# Designing a minibinder for a Clostridium FeoA domain protein

This site on the Clostridium FeoA domain protein poses a mixed chemical problem. A methionine-rich hydrophobic surface lies beside a strand and a helix end with exposed backbone groups, so a binder has to cover nonpolar side chains without stranding the polar atoms next to them.

Target sequence: MFANLSMNKLRKSKNMSESKNRLPVHKFGVNLTEIEVGKSAKVRELQGNTILIKMLKSMGIIPDTIIIKKSAILAEGPIVIEKGPMQFAVGYEMARNIIVDPI

Starting binder, 94 residues: DLLRQFLFFAFQYVVLGEPGAPPEFLVEYAQAQSPEGRERLLRVLRKLLESDLARAVREYIQSVLDDPDFEVSPETIERFRDYAERVVAILEAQ

Modelled complex:
Amino acid sequence: MFANLSMNKLRKSKNMSESKNRLPVHKFGVNLTEIEVGKSAKVRELQGNTILIKMLKSMGIIPDTIIIKKSAILAEGPIVIEKGPMQFAVGYEMARNIIVDPI
Amino acid sequence: DLLRQFLFFAFQYVVLGEPGAPPEFLVEYAQAQSPEGRERLLRVLRKLLESDLARAVREYIQSVLDDPDFEVSPETIERFRDYAERVVAILEAQ
């Protein structure tokens, strides 16, 4: 569980730095658990340890791959993804390591 | 194809320790895929358990690691066997 707690809490410090919420950092890709079911996304980066990355690559999940989040039945449970004609399930922790750009 | 999907998901639980990859999910997943999904998964797993699960697991892990000489421990193989047997037991109980 990541951060649904944080935002509403606070107004953070009314400060003024509203000039440029910038930091248009291109690290803003979200992970697979954070996109809506049914949404397509392009894999930006695989994080996690070497074995996890090799497993994903063995199923063809590499940067620039287009995938679809097909289902996520339980909170923090497995997520079914579709890559081309193939569907398979990834565990929640593995999904957190798949950084994507929603399409 | 279904065998590879099974091994991929099982590896997450058995080797990586992912608690969100339990055998019960595979039963629900297979049933949701098609009216025949349960029977297909059961057939694949029975064949796996009858033939040579140890070889299938070794080949899969060696392929993932890109290391054809990697030695898979007997304990790891038995964990995959236990996982497959749990899926079969759940399927047969329905």

All structures and binding changes here are computed, not measured.

At the start, the binder's first helix lays F8, F11 and L16 against target M55, sets F9 on target P78 and A89, and hydrogen-bonds to the target backbone through Q5 and Q12. The following loop, the second helix and the fourth helix add further contacts. Each variant is compared with the template, meaning the best design so far.

## F11K

It seems that F11K, placed in the template, is highly unfavorable to predicted binding. F11, on the first helix, rests against target I51 and M55. With lysine there, the binder cannot be placed with confidence, so its new contacts are unknown. A likely cause is the cost of putting a charge where an aromatic ring covers two hydrophobic side chains.

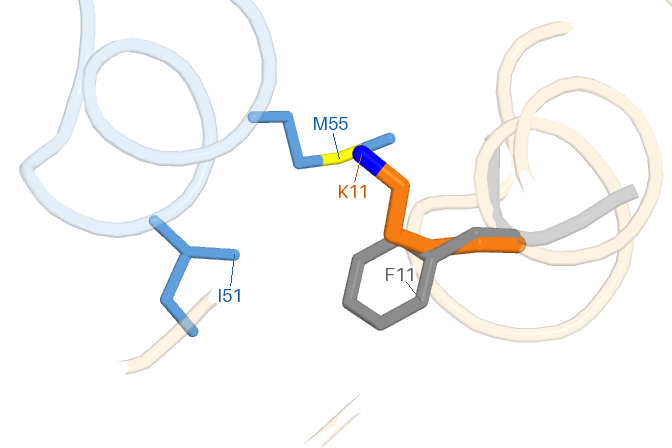
F11K near target I51 and M55, with the variant laid onto the earlier pose, the old side chain gray, the new one orange and target residues blue. Each close-up shows one of several predicted models, with close polar atoms joined by dashes; the text follows the consensus of the predictions, so the two can differ.

## F9Q and V64W

Predicted binding, given F9Q and V64W, stays about level, and neither is kept. Binder position 9 loses target P78, but the glutamine still touches A89 and hydrogen-bonds to its backbone. On the fourth helix, the large W64 reaches target I51 and S58 as well as K54 and M55. These gains may offset the loss of the F9 ring, though the two effects cannot be separated.

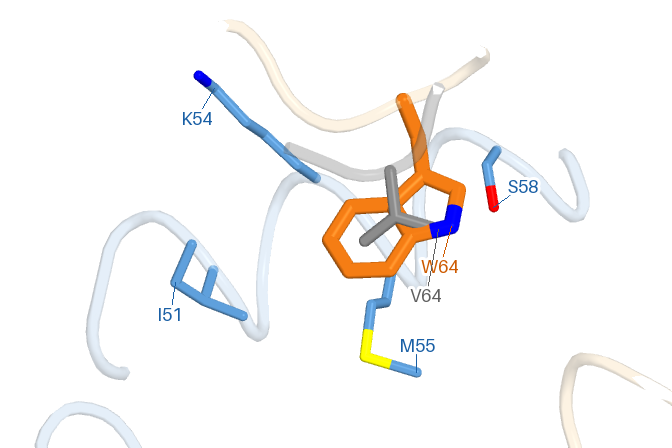
V64W with target I51, K54, M55 and S58, the old binder laid onto the new pose.

## F9V and E18Q

The expectation is that F9V with E18Q greatly weakens binding. The short V9 touches target A89 but no longer reaches P78. In the binder's loop, Q18 stays against target E93 but loses the hydrogen bond to its backbone and the contact with G91. A carboxylate generally suits the free backbone amides at the start of a helix better than a neutral group does, so either substitution could contribute.

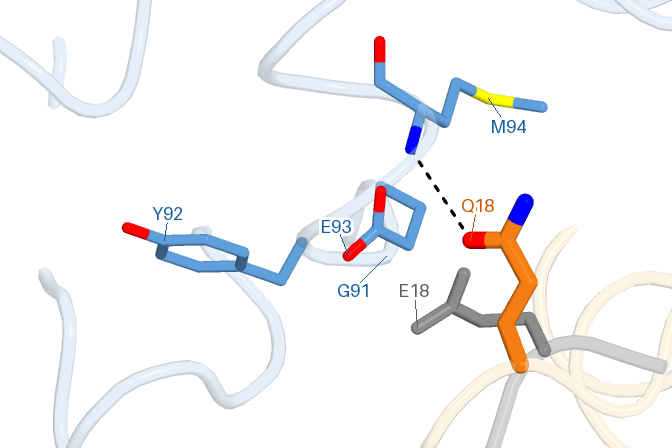
E18Q with target G91, Y92, E93 and M94.

## Q12E and Q33L

In the template, Q12E and Q33L appear unfavorable to modelled binding. Binder Q12 hydrogen-bonds to the backbone of target A89 and G91, whereas E12 retains only the packing against M94. An amide can both donate and accept hydrogen bonds, and a carboxylate only accepts, which may explain the loss. On the second helix, L33 trades a hydrogen bond with target Q87 for simple contact. Binder E18 also loses its backbone bond, so the damage has several possible sources.

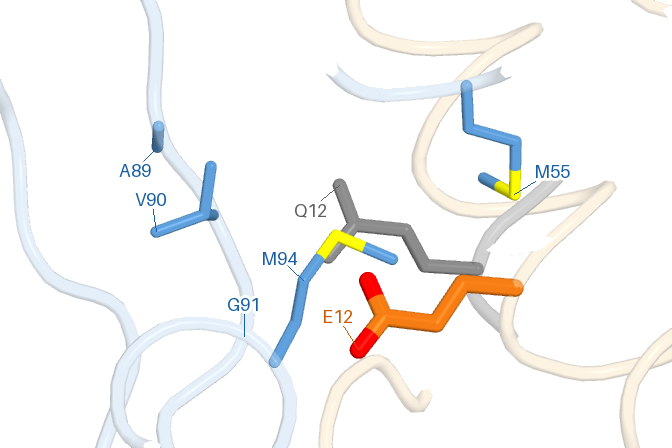
Q12E with target M55, A89, V90, G91 and M94.

## F8Y and Y60Q

Computed binding drops with F8Y and Y60Q. Binder F8 sits among target M55, M59, F88 and V90. Tyrosine keeps the methionines and bonds to the backbone of target S58, but leaves F88 and V90, and the binder shifts. The hydroxyl may fit this nonpolar pocket poorly. On the fourth helix, Y60 only grazes target M55 and Q60 makes no lasting contact, although an indirect effect is possible.

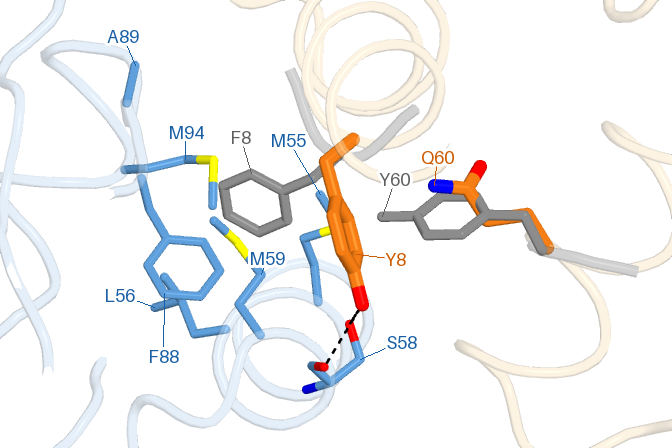
F8Y and Y60Q with target residues including M55, S58, M59 and F88.

## G20S and E28R

The prediction is that G20S and E28R strengthen binding, and this variant becomes the template. In the binder's loop, G20 only brushes target P78 and G91, while S20 lies against G77 and hydrogen-bonds to the Y92 backbone. On the second helix, R28 reaches target L74, where E28 has no stable partner. Binder Y29 loses its bond to the target Q87 backbone. The new contacts apparently outweigh that loss, but neither substitution can be credited alone.

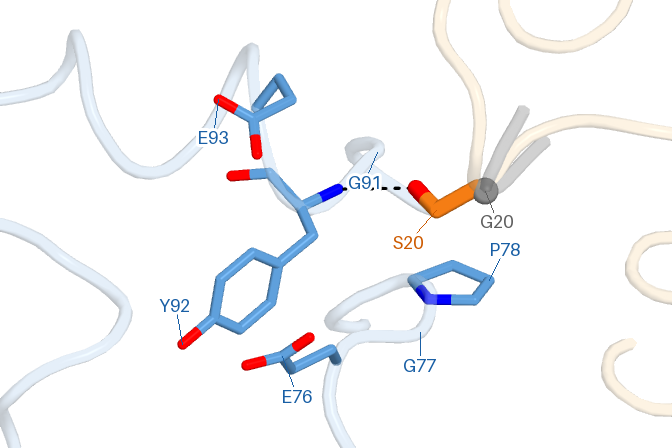
G20S with target E76, G77, P78, G91, Y92 and E93.

## F25D and L65I

F25D and L65I together seem unfavorable to predicted binding. F25, on the second helix, covers target L74 and P78, while aspartate keeps only P78 and brings a charge to a nonpolar patch. On the fourth helix, L65 hardly meets the target, and I65 makes a backbone hydrogen bond with target K54. The lost hydrophobic cover is the more plausible cause.

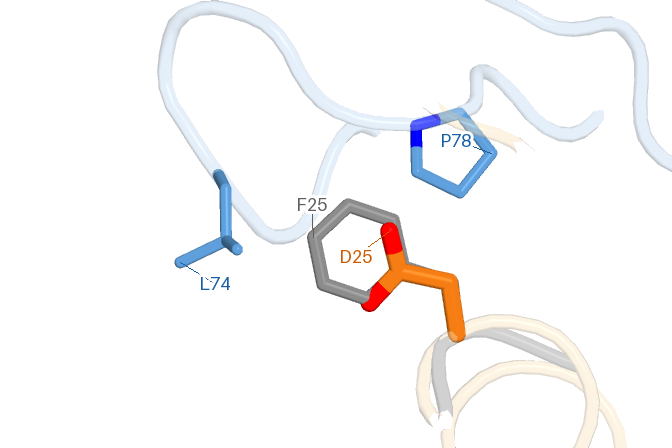
F25D with target L74 and P78, the old binder laid onto the new pose.

## Y29F

With Y29F, modelled binding stays about level, and the template is unchanged. Binder Y29, on the second helix, contacts target V80 and A89, while F29 contacts V80, Q87 and F88. The tyrosine makes no hydrogen bond to the target in this template, which may be why removing its hydroxyl costs little.

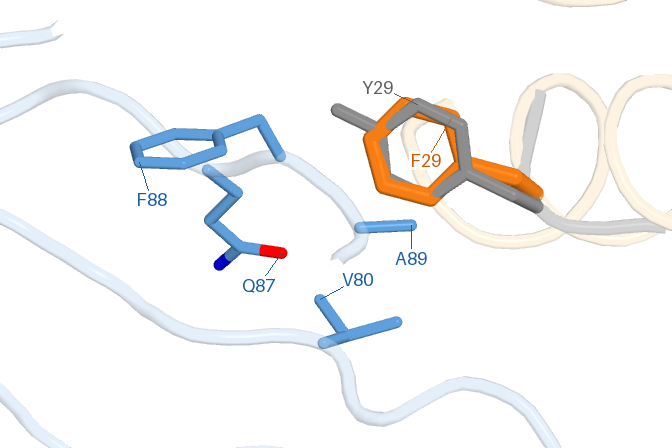
Y29F with target V80, Q87, F88 and A89, the old binder laid onto the new pose.

## Y29L

Y29L is expected to strengthen binding, and it joins the template. Leucine leaves target V80 and A89 for I73 and P78, while binder R28 loses its packing against target L74. Since phenylalanine makes little difference here, removing the hydroxyl is unlikely to be the explanation. The smaller, branched side chain probably fits better beside the target proline, which binder F9 and F25 also touch.

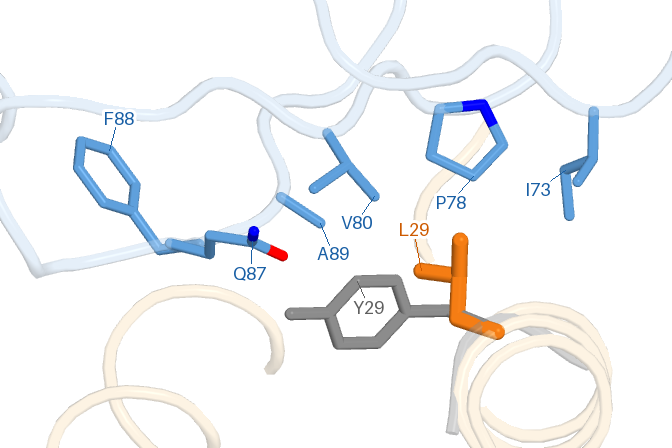
Y29L with target I73, P78, V80, Q87, F88 and A89.

## F9L and R28D

It seems that F9L and R28D are strongly unfavorable to computed binding. Binder L9 loses target P78 and scarcely reaches A89, and D28 gives up the arginine's faint contact with target I73 and L74. Binder E18 also loses hydrogen bonds to the backbone of target Y92 and M94. Extra packing by binder S20 and F25 apparently cannot compensate.

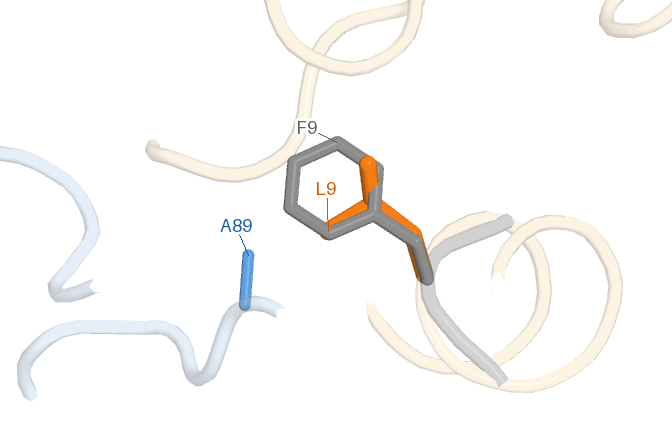
F9L with target A89, the old binder laid onto the new pose.

## F8Y

Predicted binding, given F8Y alone, drops. In this template, binder F8 touches target M55, M59, F88, V90 and M94, and tyrosine loses V90 and M94. This variant isolates the added hydroxyl as a liability. Both variants carrying Y8 lose target V90, suggesting that the polar tip keeps the ring from settling fully into the pocket.

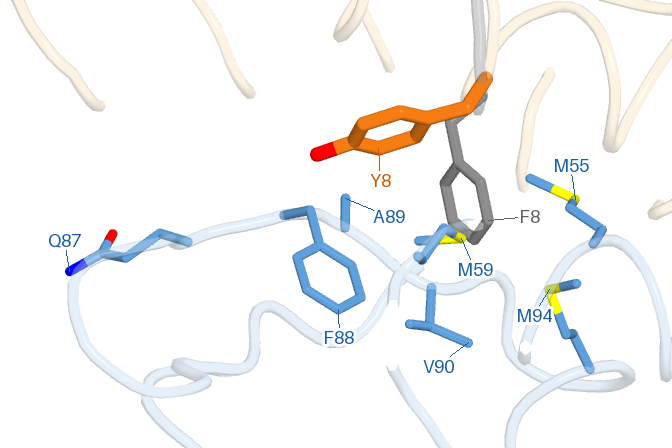
F8Y with target residues including M55, M59, F88, V90 and M94.

## P19F and F25M

The expectation is that P19F and F25M leave binding essentially unchanged, and neither is carried forward. In the binder's loop, P19 only skims target E93, and F19 finds no steady partner. Binder M25 keeps target P78 and exchanges L74 for I73. Set beside the aspartate variant, this suggests that position 25 needs hydrophobic bulk more than it needs a ring.

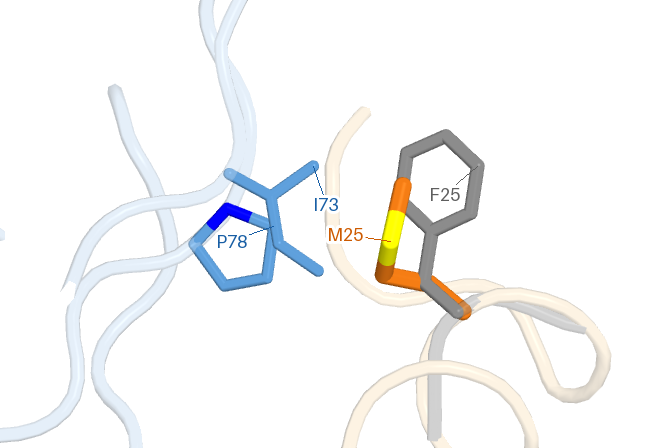
F25M with target I73 and P78, the old binder laid onto the new pose.

## L16M

L16M appears inconsequential for modelled binding, so leucine stays. On the first helix, L16 covers target I51, L52 and M55. Methionine keeps the last two and trades I51 for target M94. One hydrophobic contact replaces another, plausibly an even exchange.

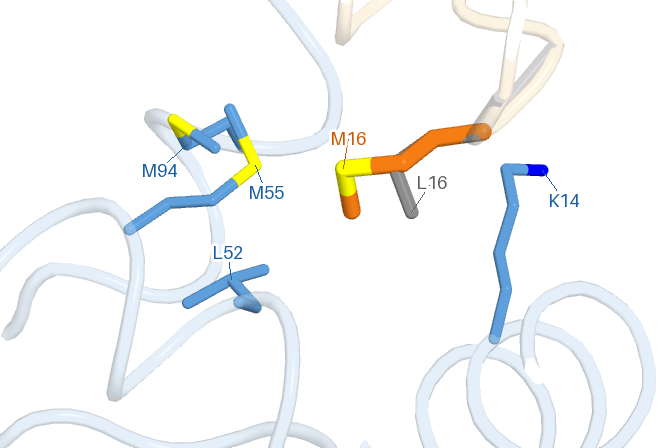
L16M with target K14, L52, M55 and M94, the old binder laid onto the new pose.

## V64L

Computed binding holds about level with V64L, which is not adopted. Both side chains lie against target K54 and M55, so the extra carbon finds no new partner. Elsewhere, binder L16 loses target I51 and M55, and binder E18 loses its bond to the target M94 backbone. The contacts do not explain why these losses cost so little.

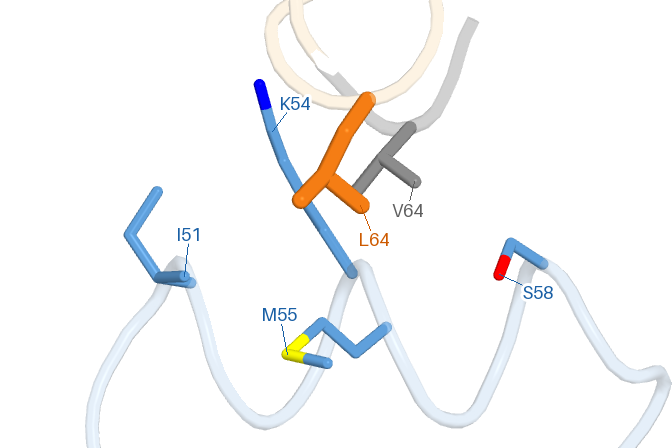
V64L with target I51, K54, M55 and S58.

## R28V and V64D

R28V and V64D are predicted to leave binding much the same, and the template stands. Binder V28 touches target I73, while D64 leaves target K54 and M55 and only grazes S58. The binder shifts, bringing its L65 onto target M55 and its D67 into a salt bridge with target K54. This rearrangement may make up for the lost valine packing.

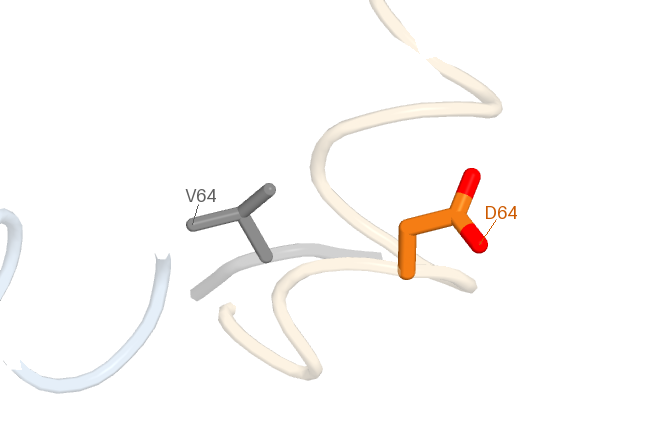
V64D, with the old binder laid onto the new pose and no target residue close enough to draw.

## F9L

On its own, F9L seems highly unfavorable to predicted binding. Leucine keeps target A89 but loses P78, and binder L29 loses that proline too, although binder S20 gains it. F9L is thus enough for a large loss without R28D. The ring probably bridges target P78 and A89 in a way that leucine and valine cannot. Glutamine also misses P78, but its backbone bond or the accompanying V64W may compensate.

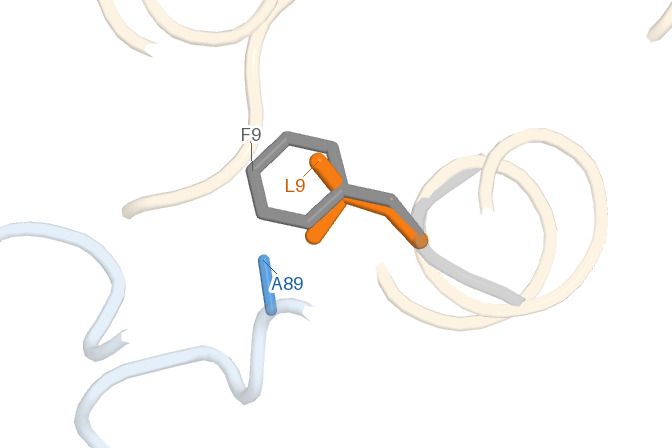
F9L beside target A89, the old binder laid onto the new pose.

## Q12Y and R28K

Modelled binding, given Q12Y and R28K, drops steeply. No reliable pose emerges, so the new contacts are unknown. R28K conserves the charge at a position that hardly meets the target. Q12Y is the likelier cause, because it puts a bulky ring in place of an amide bonded to the backbone of target A89 and G91.

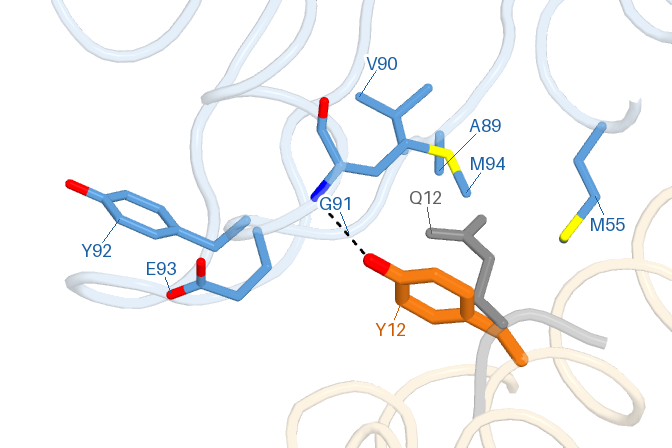
Q12Y with target residues including M55, A89, G91 and M94.

## G20S, E28R and Y29L together

The best design carries G20S, E28R and Y29L. It is predicted to bind far better than the starting binder, and its interface is modelled with confidence.

Final sequence: DLLRQFLFFAFQYVVLGEPSAPPEFLVRLAQAQSPEGRERLLRVLRKLLESDLARAVREYIQSVLDDPDFEVSPETIERFRDYAERVVAILEAQ

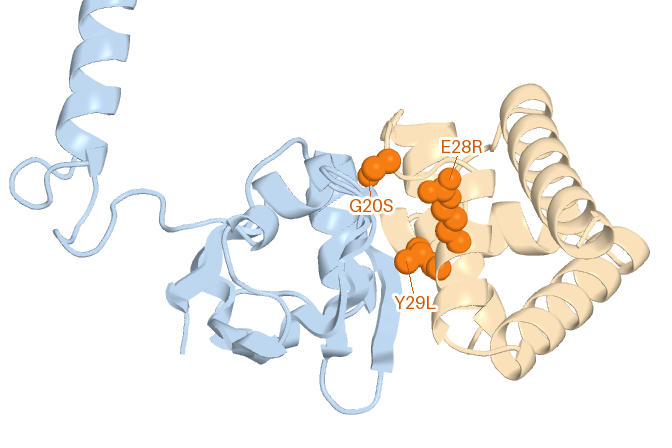
The whole final complex, with the target pale blue, the binder pale orange and the side chains from G20S, E28R and Y29L as orange spheres.

The predictions favor a first helix with three phenylalanines: F8 in the pocket around target M55, M59 and V90, F9 across target P78 and A89, and F11 over target I51 and M55. On the second helix, they favor hydrophobic bulk at position 25 and leucine over an aromatic ring at position 29, both beside target P78. Binder position 16 accepts methionine, and position 64 tolerates varied side chains, though tryptophan and aspartate appear only alongside other substitutions.

For the exposed target backbone, the predictions favor well-matched polar side chains: binder Q12 for target A89 and G91, binder E18 for target Y92 through M94, and binder S20, introduced together with R28, for target Y92. Binder R4 and Q5 also bond to the backbone but are untested. The substitutions to avoid are tyrosine at binder position 8, leucine at 9 and lysine at 11. Paired variants also argue, less directly, against valine at 9, glutamate or tyrosine at 12, glutamine at 18 and aspartate at 25.